Mutating a minibinder against a YaeF/YiiX amidase

The target is a permuted papain-like amidase of the YaeF/YiiX (C92) family, from Thermodesulfobacteriota: MAEKQIARLPYYTARPHIKTGDAILWKGNGLISRLIRLWTPFSHASLVLRFKRHDTLQDRVFLVEALTSGLELRLLSKRLEHYNGRAYWFHIDVDEKAESAIIDYALTMCASGIPYDYGSLIKNIFGRVSADATRFFCSEFVFNTWVEAGILSMPPSGKAPRPGDIPKWVRGILTELEWHPEPE

The starting binder has 69 residues: DSFDPEDLLDILRYGTPEEREEVKELIEKFLRELKKEIIKEEKKDPDSKAYRILVEMYEEQKEKLKEFF

Folding the sequences together gives this model.
């Protein structure tokens, strides 16, 4: 069967529409990411948090990602600029109540210092700790965030959440993001 | 339409004989290390989420790739 064509947009064209609760799905070209993609079509996922800045005119678009040190915030633009691979924006409809719940849950988890640490497991399998392999477990975080926010009413049973499962859980729109420097 | 030259499956299907053998060796090494980790995790806690993830990954990859090995 032919696969449906996914629209592509420059990041700065898409940026005004990328909202809290969206996911970014990544197809990494690094070796470990390519091994993960034998199992699932995206090597990892990130949750989007968009924050309004009162001291600036421009909102900031962050990712929440699982690292060996725990959940951390990263700027989406910085991740896109240097990423070896392709990035896909999965946009979902999130109401105001769900948005607040997502922010509260995600920031609480980041601040708690509770590690998502599979470092020894990753090192044993791949020969080294890899950020791409660690980020695979962000799929579970995205899932848990959406459950906490009431976007999902019931977790999938019997299987680990994978990055490729995210578009199957809820109705959304998948768009490939192209990195280009911000236009003048 | 959906060909991805960075996708290891596409290399197994359409790569040169040399490229296919390099990828096969890589995948075999990965599956061996994964199996070793499954055995360790089973002894530690066979009801753990980590054990379940590793087993699902291993069994699905073996079945998916058996035509190439």
């Amino acid at each position: 069967m032919a696969e449906k064509q996914i629209a592509r947009l420059p990041y700065y064209t898409a940026r005004p529409h990328i909202k809290t609760g969206d996911a970014i799905l990544w197809k990494g070209n690094g070796l470990i990411s390519r091994l993960i993609r034998l199992w699932t079509p995206f090597s990892h996922a990130s949750l989007v948090l968009r924050f309004k800045r009162h001291d600036t005119l421009q909102d900031r678009v962050f990712l929440v990602e699982a690292l060996t040190s725990g959940l951390e915030l990263r700027l989406l633009s910085k991740r896109l600029e240097h990423y070896n691979g392709r990035a896909y924006w999965f946009h979902i409809d999130v109401d105001e109540k769900a948005e607040s719940a997502i922010i509260d849950y995600a920031l609480t988890m980041c601040a708690s210092g509770i590690p998502y640490d599979y470092g020894s497991l990753i090192k044993n399998i791949f020969g080294r700790v890899s950020a791409d392999a660690t980020r695979f477990f962000c799929s579970e975080f995205v899932f848990n965030t959406w459950v906490e926010a009431g976007i999902l009413s019931m977790p999938p049973s019997g299987k680990a959440p994978r990055p490729g499962d995210i578009p199957k859980w809820v109705r959304g729109i998948l768009t490939e993001l192209e990195w280009h420097p911000e236009p003048e | 339409d959906s060909f991805d030259p960075e996708d290891l499956l596409d290399i197994l299907r359409y790569g040169t004989p040399e490229e296919r053998e390099e990828v096969k060796e890589l995948i075999e090494k990965f599956l061996r290390e994964l199996k070793k980790e499954i055995i360790k995790e089973e002894k530690k806690d066979p009801d753990s989420k980590a054990y379940r993830i590793l087993v699902e990954m291993y069994e699905e990859q073996k079945e998916k790739l058996k035509e190439f090995f």

The site is largely helical and hydrophobic. The binder's first two helices cover the target's Leu31, Leu35 and Leu38, and its second also crosses Leu121, Ile125 and Phe126. Its third helix runs past the target's Trp39 toward a loop bearing Lys159, Ala160 and Arg162. All structures and binding effects described here are computed, and none has been measured. Each mutant is built on the current lead, initially the starting binder, and compared with it.

1. The first mutant has glutamine in place of Glu56, a third-helix residue that lies against the target's Lys159 and hydrogen-bonds to the Ala160 backbone. It is predicted to bind much more tightly and becomes the current lead. Gln56 keeps those interactions and adds nonpolar contact with the target's Trp39 and Ala160. A neutral amide probably tolerates partial burial here better than a carboxylate, even with a lysine nearby.

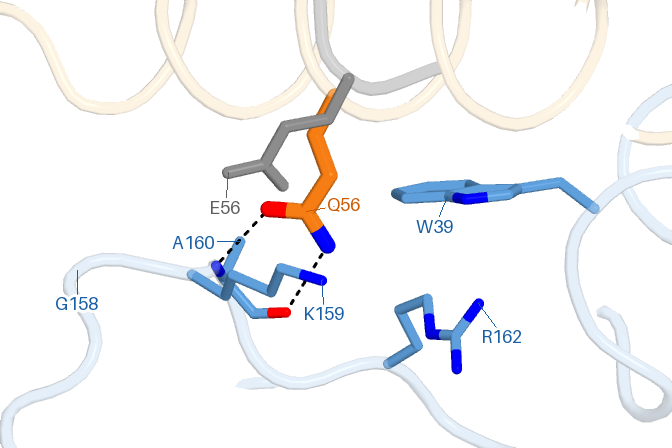
Glutamine (orange) in place of binder Glu56 (gray), with the target's Trp39, Lys159, Ala160 and Arg162 in blue. Throughout, dashed lines are the polar contacts of just the one model drawn; the text goes by what most predictions agree on, which may be fewer bonds.

2. Next comes asparagine in place of Ile53, which in the current lead nestles among the target's Trp39, Phe136 and Phe137. The mutant ranks far lower, and no reliable complex emerges. A short polar side chain would presumably leave this aromatic pocket underfilled and its own amide unsatisfied.

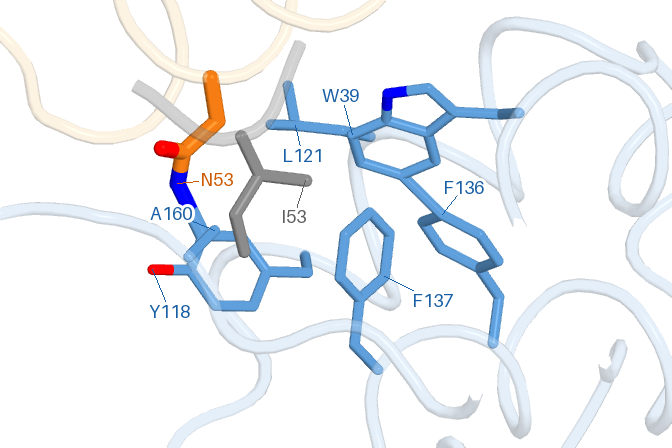
Asparagine in place of binder Ile53, near the target's Trp39, Phe136 and Phe137.

3. Glutamate goes in place of Lys40, a second-helix residue that only grazes the target's Asn124. The predicted effect is strongly negative, with no trustworthy docking arrangement. So marginal a contact does not explain this, though the charge reversal might disturb the binder's already glutamate-rich helix.

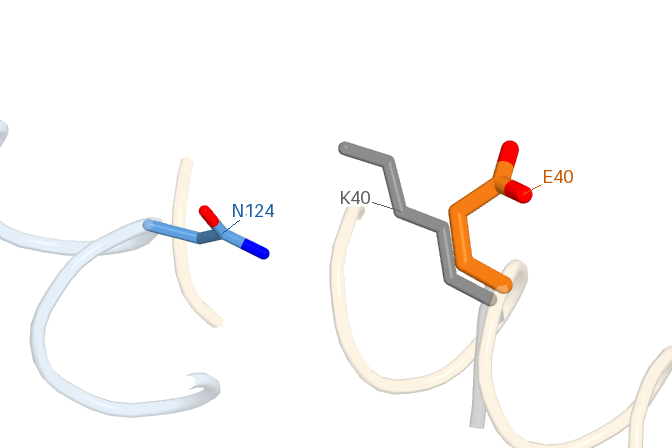
Glutamate in place of binder Lys40, beside the target's Asn124.

4. This mutant carries methionine in place of Ile53, again facing the target's Trp39, Phe136 and Phe137. It underperforms in silico. Met53 retains these partners and also reaches the target's Ala160, so hydrophobicity and extra reach are not enough. The compact, branched isoleucine may simply fit better than a flexible chain.

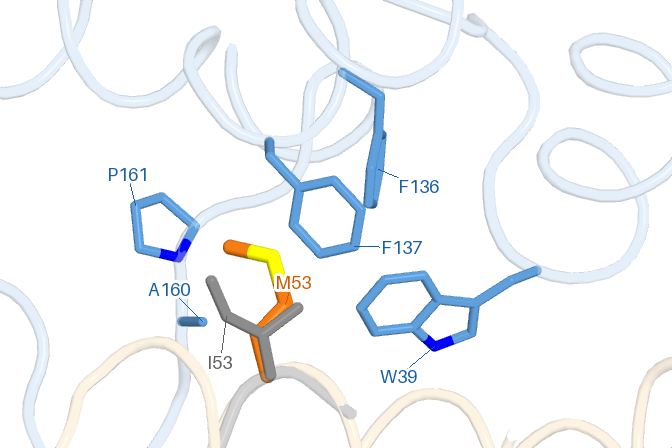
Methionine in place of binder Ile53, with the target's Trp39, Phe136, Phe137 and Ala160.

5. With glutamine in place of Leu54, the mutation falls on a third-helix residue that touches the target's Leu121, Ile125 and Phe137. Predicted binding is much weaker, and the binder cannot be placed with confidence. The likely cost is burying an amide among side chains that offer it no hydrogen bonds.

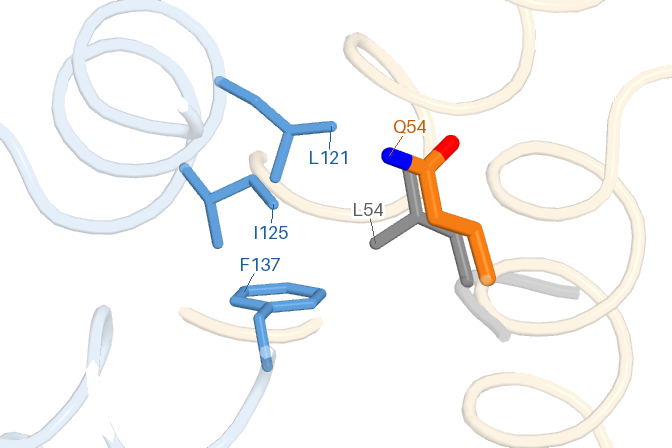
Glutamine in place of binder Leu54, overlaid on the earlier design's pose, with the target's Leu121, Ile125 and Phe137.

6. Two mutations come together: arginine in place of Lys49, which just brushes the target's Glu140, and histidine in place of Gln61, which rests on the target's Trp39. The pair ranks lower. Arg49 forms a salt bridge with Glu140 and hydrogen-bonds to the target's Tyr118 and Phe137 backbone. His61 touches the target's Leu38 and Trp39 and bonds to the Leu35 backbone. Meanwhile binder Glu37 loses the target's Leu121, and binder Ile53 loses Phe136. The new polar bonds may come at the expense of packing, but neither mutation can be blamed individually.

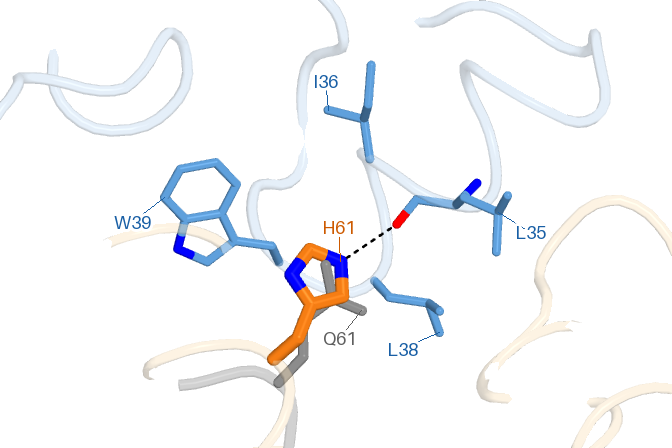
Histidine in place of binder Gln61, with the target's Leu35, Leu38 and Trp39.

7. Another pair puts methionine in place of Leu9, which contacts the target's Leu38, and lysine in place of Met57, which meets the target's Trp39 and Phe136. The mutant underperforms badly in silico and yields no dependable model of the complex. A positive charge in an aromatic pocket near the target's Arg162 is a plausible cause, though Met9 may also contribute.

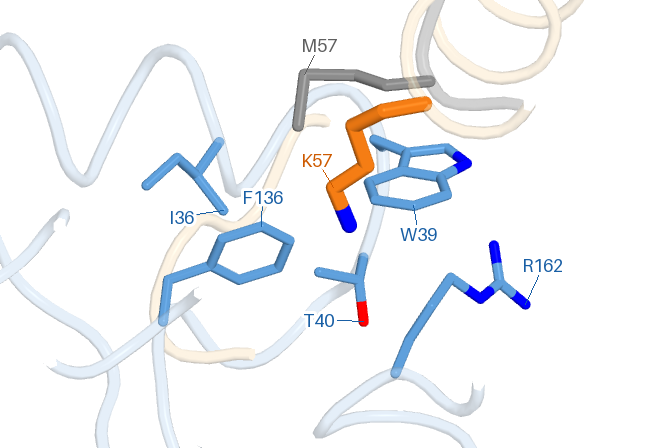
Lysine in place of binder Met57, overlaid on the earlier design's pose, with the target's Trp39, Phe136 and Arg162.

8. Here isoleucine stands in place of Phe30, whose ring projects from the second helix onto the target's Leu35, Ile125 and Phe126. The mutant ranks much lower, and its position on the target is uncertain. Phenylalanine bridges two hydrophobic stretches of the target, a gap that isoleucine is probably too short to span.

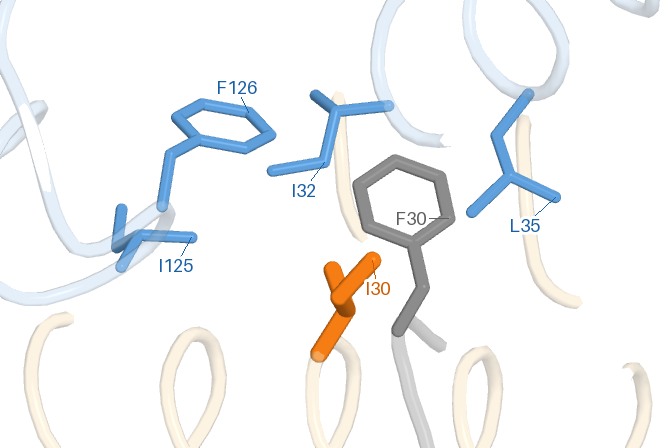
Isoleucine in place of binder Phe30, with the target's Leu35, Ile125 and Phe126.

9. The next mutant has tryptophan in place of Ile53, in the pocket formed by the target's Trp39, Phe136 and Phe137. It is predicted to bind more weakly. Trp53 keeps the phenylalanines and extends to the target's Glu140, Ala160 and Pro161, but gives up Trp39, while neighboring binder Leu54 loses Phe137. The indole seems too bulky. Together with asparagine and methionine, this suggests that the pocket selects for shape as well as hydrophobicity.

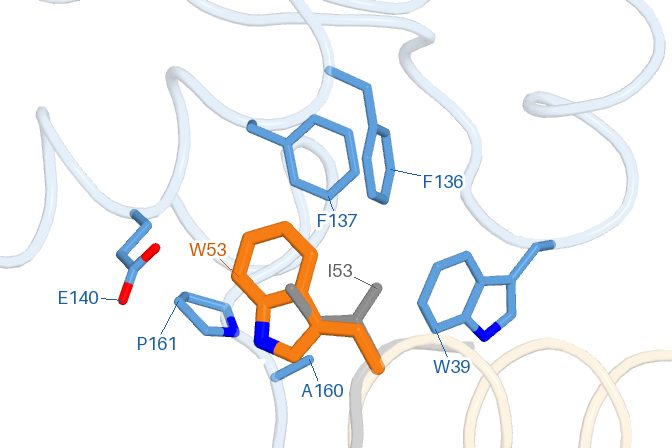
Tryptophan in place of binder Ile53, with the target's Trp39, Phe136, Phe137, Glu140, Ala160 and Pro161.

10. Near the N-terminus, lysine goes in place of Glu6 and phenylalanine in place of Leu8. Glu6, in a loop, touches the target's Asn29 and makes backbone hydrogen bonds with Arg34 and Arg37, while Leu8, in the first helix, leans on the target's Arg34, Leu35 and Leu38. The predicted effect is positive, and both mutations pass into the current lead. Phe8 additionally reaches the target's Leu31, whereas Lys6 retains only the Arg34 bond. Binder Asp4 gains a hydrogen bond to the target's Asn29 and a salt bridge with Arg86, and binder Pro5 settles against Asn29. Fuller coverage of the leucines or a reseated loop could be responsible, and the two mutations cannot be separated.

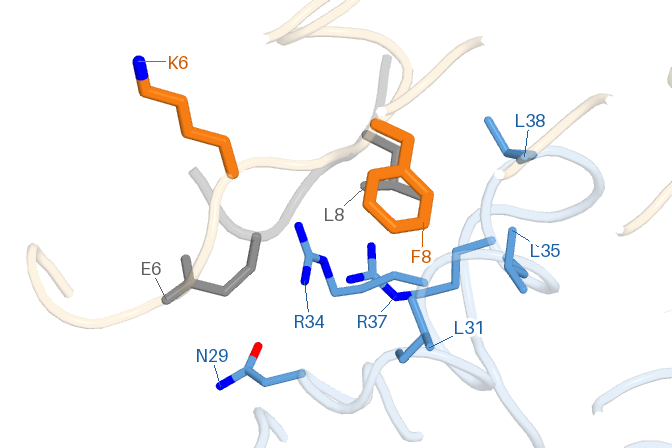
Phenylalanine in place of binder Leu8 and lysine in place of Glu6, with the target's Asn29, Leu31, Arg34, Leu35, Arg37 and Leu38.

11. Alanine is tried in place of Glu37, which stretches from the second helix across the target's Leu121, Asn124 and Ile125 and hydrogen-bonds to Asn124. This mutant ranks lower. Ala37 reaches only Ile125, and contacts along the binder's third helix shift. Glutamate apparently does two jobs, packing with its stem and bonding with its tip.

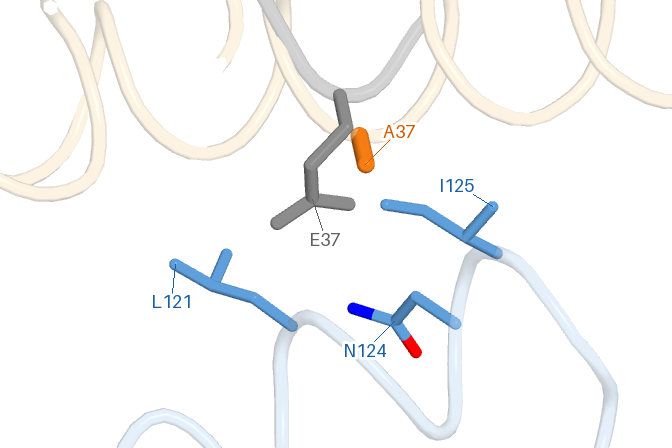
Alanine in place of binder Glu37, with the target's Leu121, Asn124 and Ile125.

12. This mutant combines glutamine in place of Lys49, now salt-bridged to the target's Glu140, with isoleucine in place of Leu54, now against the target's Leu121 and Phe137. Predicted binding is essentially unchanged, so the current lead stays. Gln49 hydrogen-bonds to Glu140, and Ile54 keeps the leucine's partners. Both positions seem to accept substitutes that preserve their role, unless opposing effects cancel.

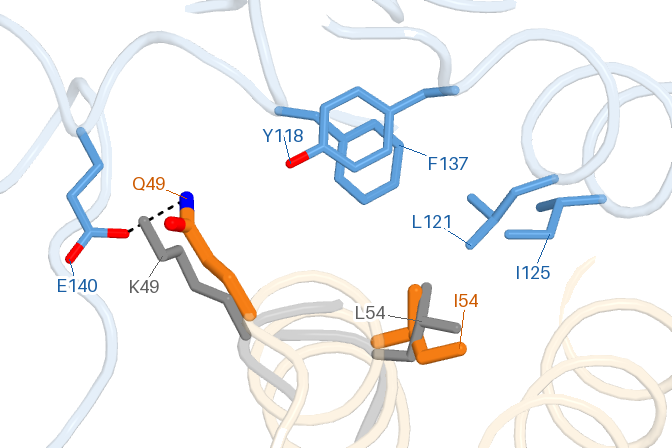
Isoleucine in place of binder Leu54 and glutamine in place of Lys49, with the target's Leu121, Phe137 and Glu140.

13. Leucine is introduced in place of Gln61, which lies against the target's Trp39. The mutant outperforms the current lead by a wide margin in silico and replaces it. Leu61 contacts both Leu38 and Trp39 of the target, and binder Leu54 regains the target's Ile125. This surface probably prefers a wholly nonpolar partner. Histidine reached the same residues in mutant 6, but it is polar and came with another mutation.

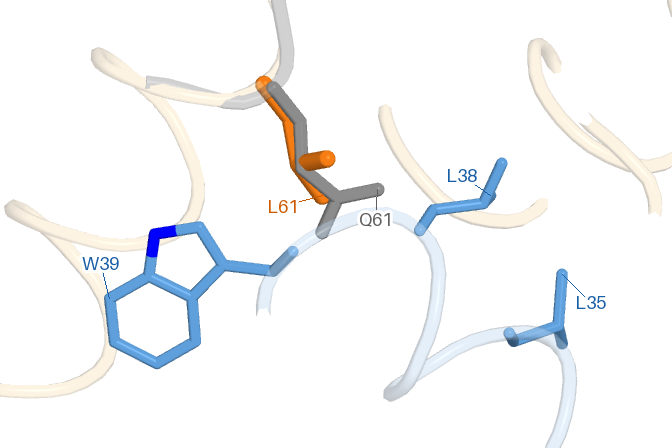
Leucine in place of binder Gln61, with the target's Leu35, Leu38 and Trp39.

14. Leucine now goes in place of Ala50, a third-helix residue in only faint contact with the target's Tyr118 and Leu121. The predicted effect is negative. Leu50 engages both, but binder Ile53 loses the target's Trp39 and Phe136, and binder Glu41 loses Leu121. The added bulk may wedge the helix away from more valuable contacts.

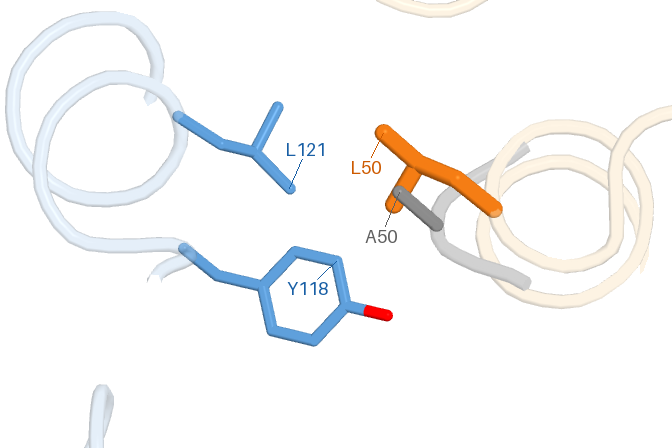
Leucine in place of binder Ala50, with the target's Tyr118 and Leu121.

15. This mutant has phenylalanine in place of Glu37, which spans the target's Leu121 and Ile125 and hydrogen-bonds to Asn124. It is predicted to bind more weakly. Phe37 touches only Leu121, and binder Leu54 loses the target's Phe137. As with alanine, both Asn124 bonding and some packing disappear, suggesting that a long, polar-tipped side chain suits this spot.

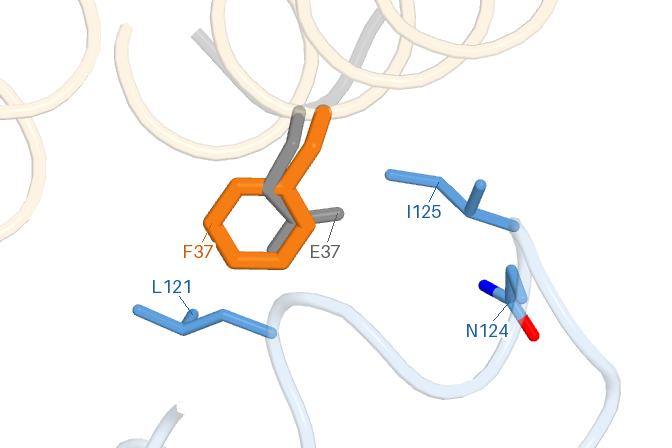
Phenylalanine in place of binder Glu37, with the target's Leu121, Asn124 and Ile125.

The best design overall is mutant 13, which carries Lys6, Phe8, Gln56 and Leu61. It ranks far above the starting binder, and its interface is predicted with confidence: DSFDPKDFLDILRYGTPEEREEVKELIEKFLRELKKEIIKEEKKDPDSKAYRILVQMYEELKEKLKEFF

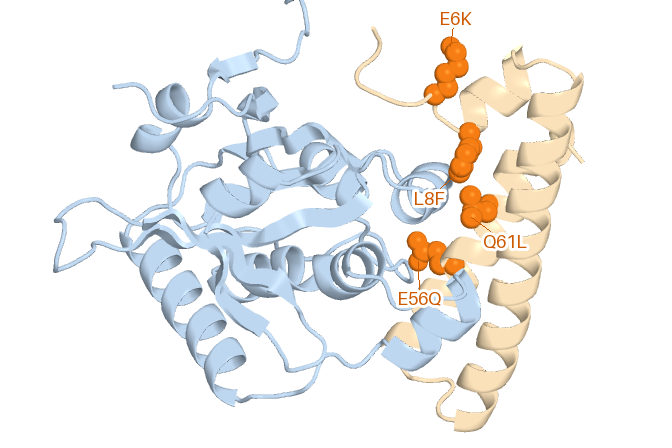
The final complex, with the target pale blue, the binder pale orange and the side chains that differ from the start as orange spheres.

The predictions favor a well-fitted hydrophobic core on this target. Binder position 30 wants a ring that spans the target's Leu35, Ile125 and Phe126. Position 53 prefers isoleucine against the target's Trp39, Phe136 and Phe137, position 54 a branched aliphatic residue, and position 61 leucine against the target's Leu38 and Trp39. On the evidence of paired mutations only, methionine is worth keeping at 57, and phenylalanine at 8 is favored together with lysine at 6.

Around that core, the models favor neutral glutamine at binder position 56 for the target's Ala160 backbone, glutamate at 37 for the target's Asn124, and lysine or perhaps glutamine at 49 for the target's Glu140. They argue against polar residues at 53 and 54, extra bulk at 50 and 53, and glutamate at 40. Additional contacts are no guarantee of tighter predicted binding, especially when they displace existing packing against the target's aromatic residues.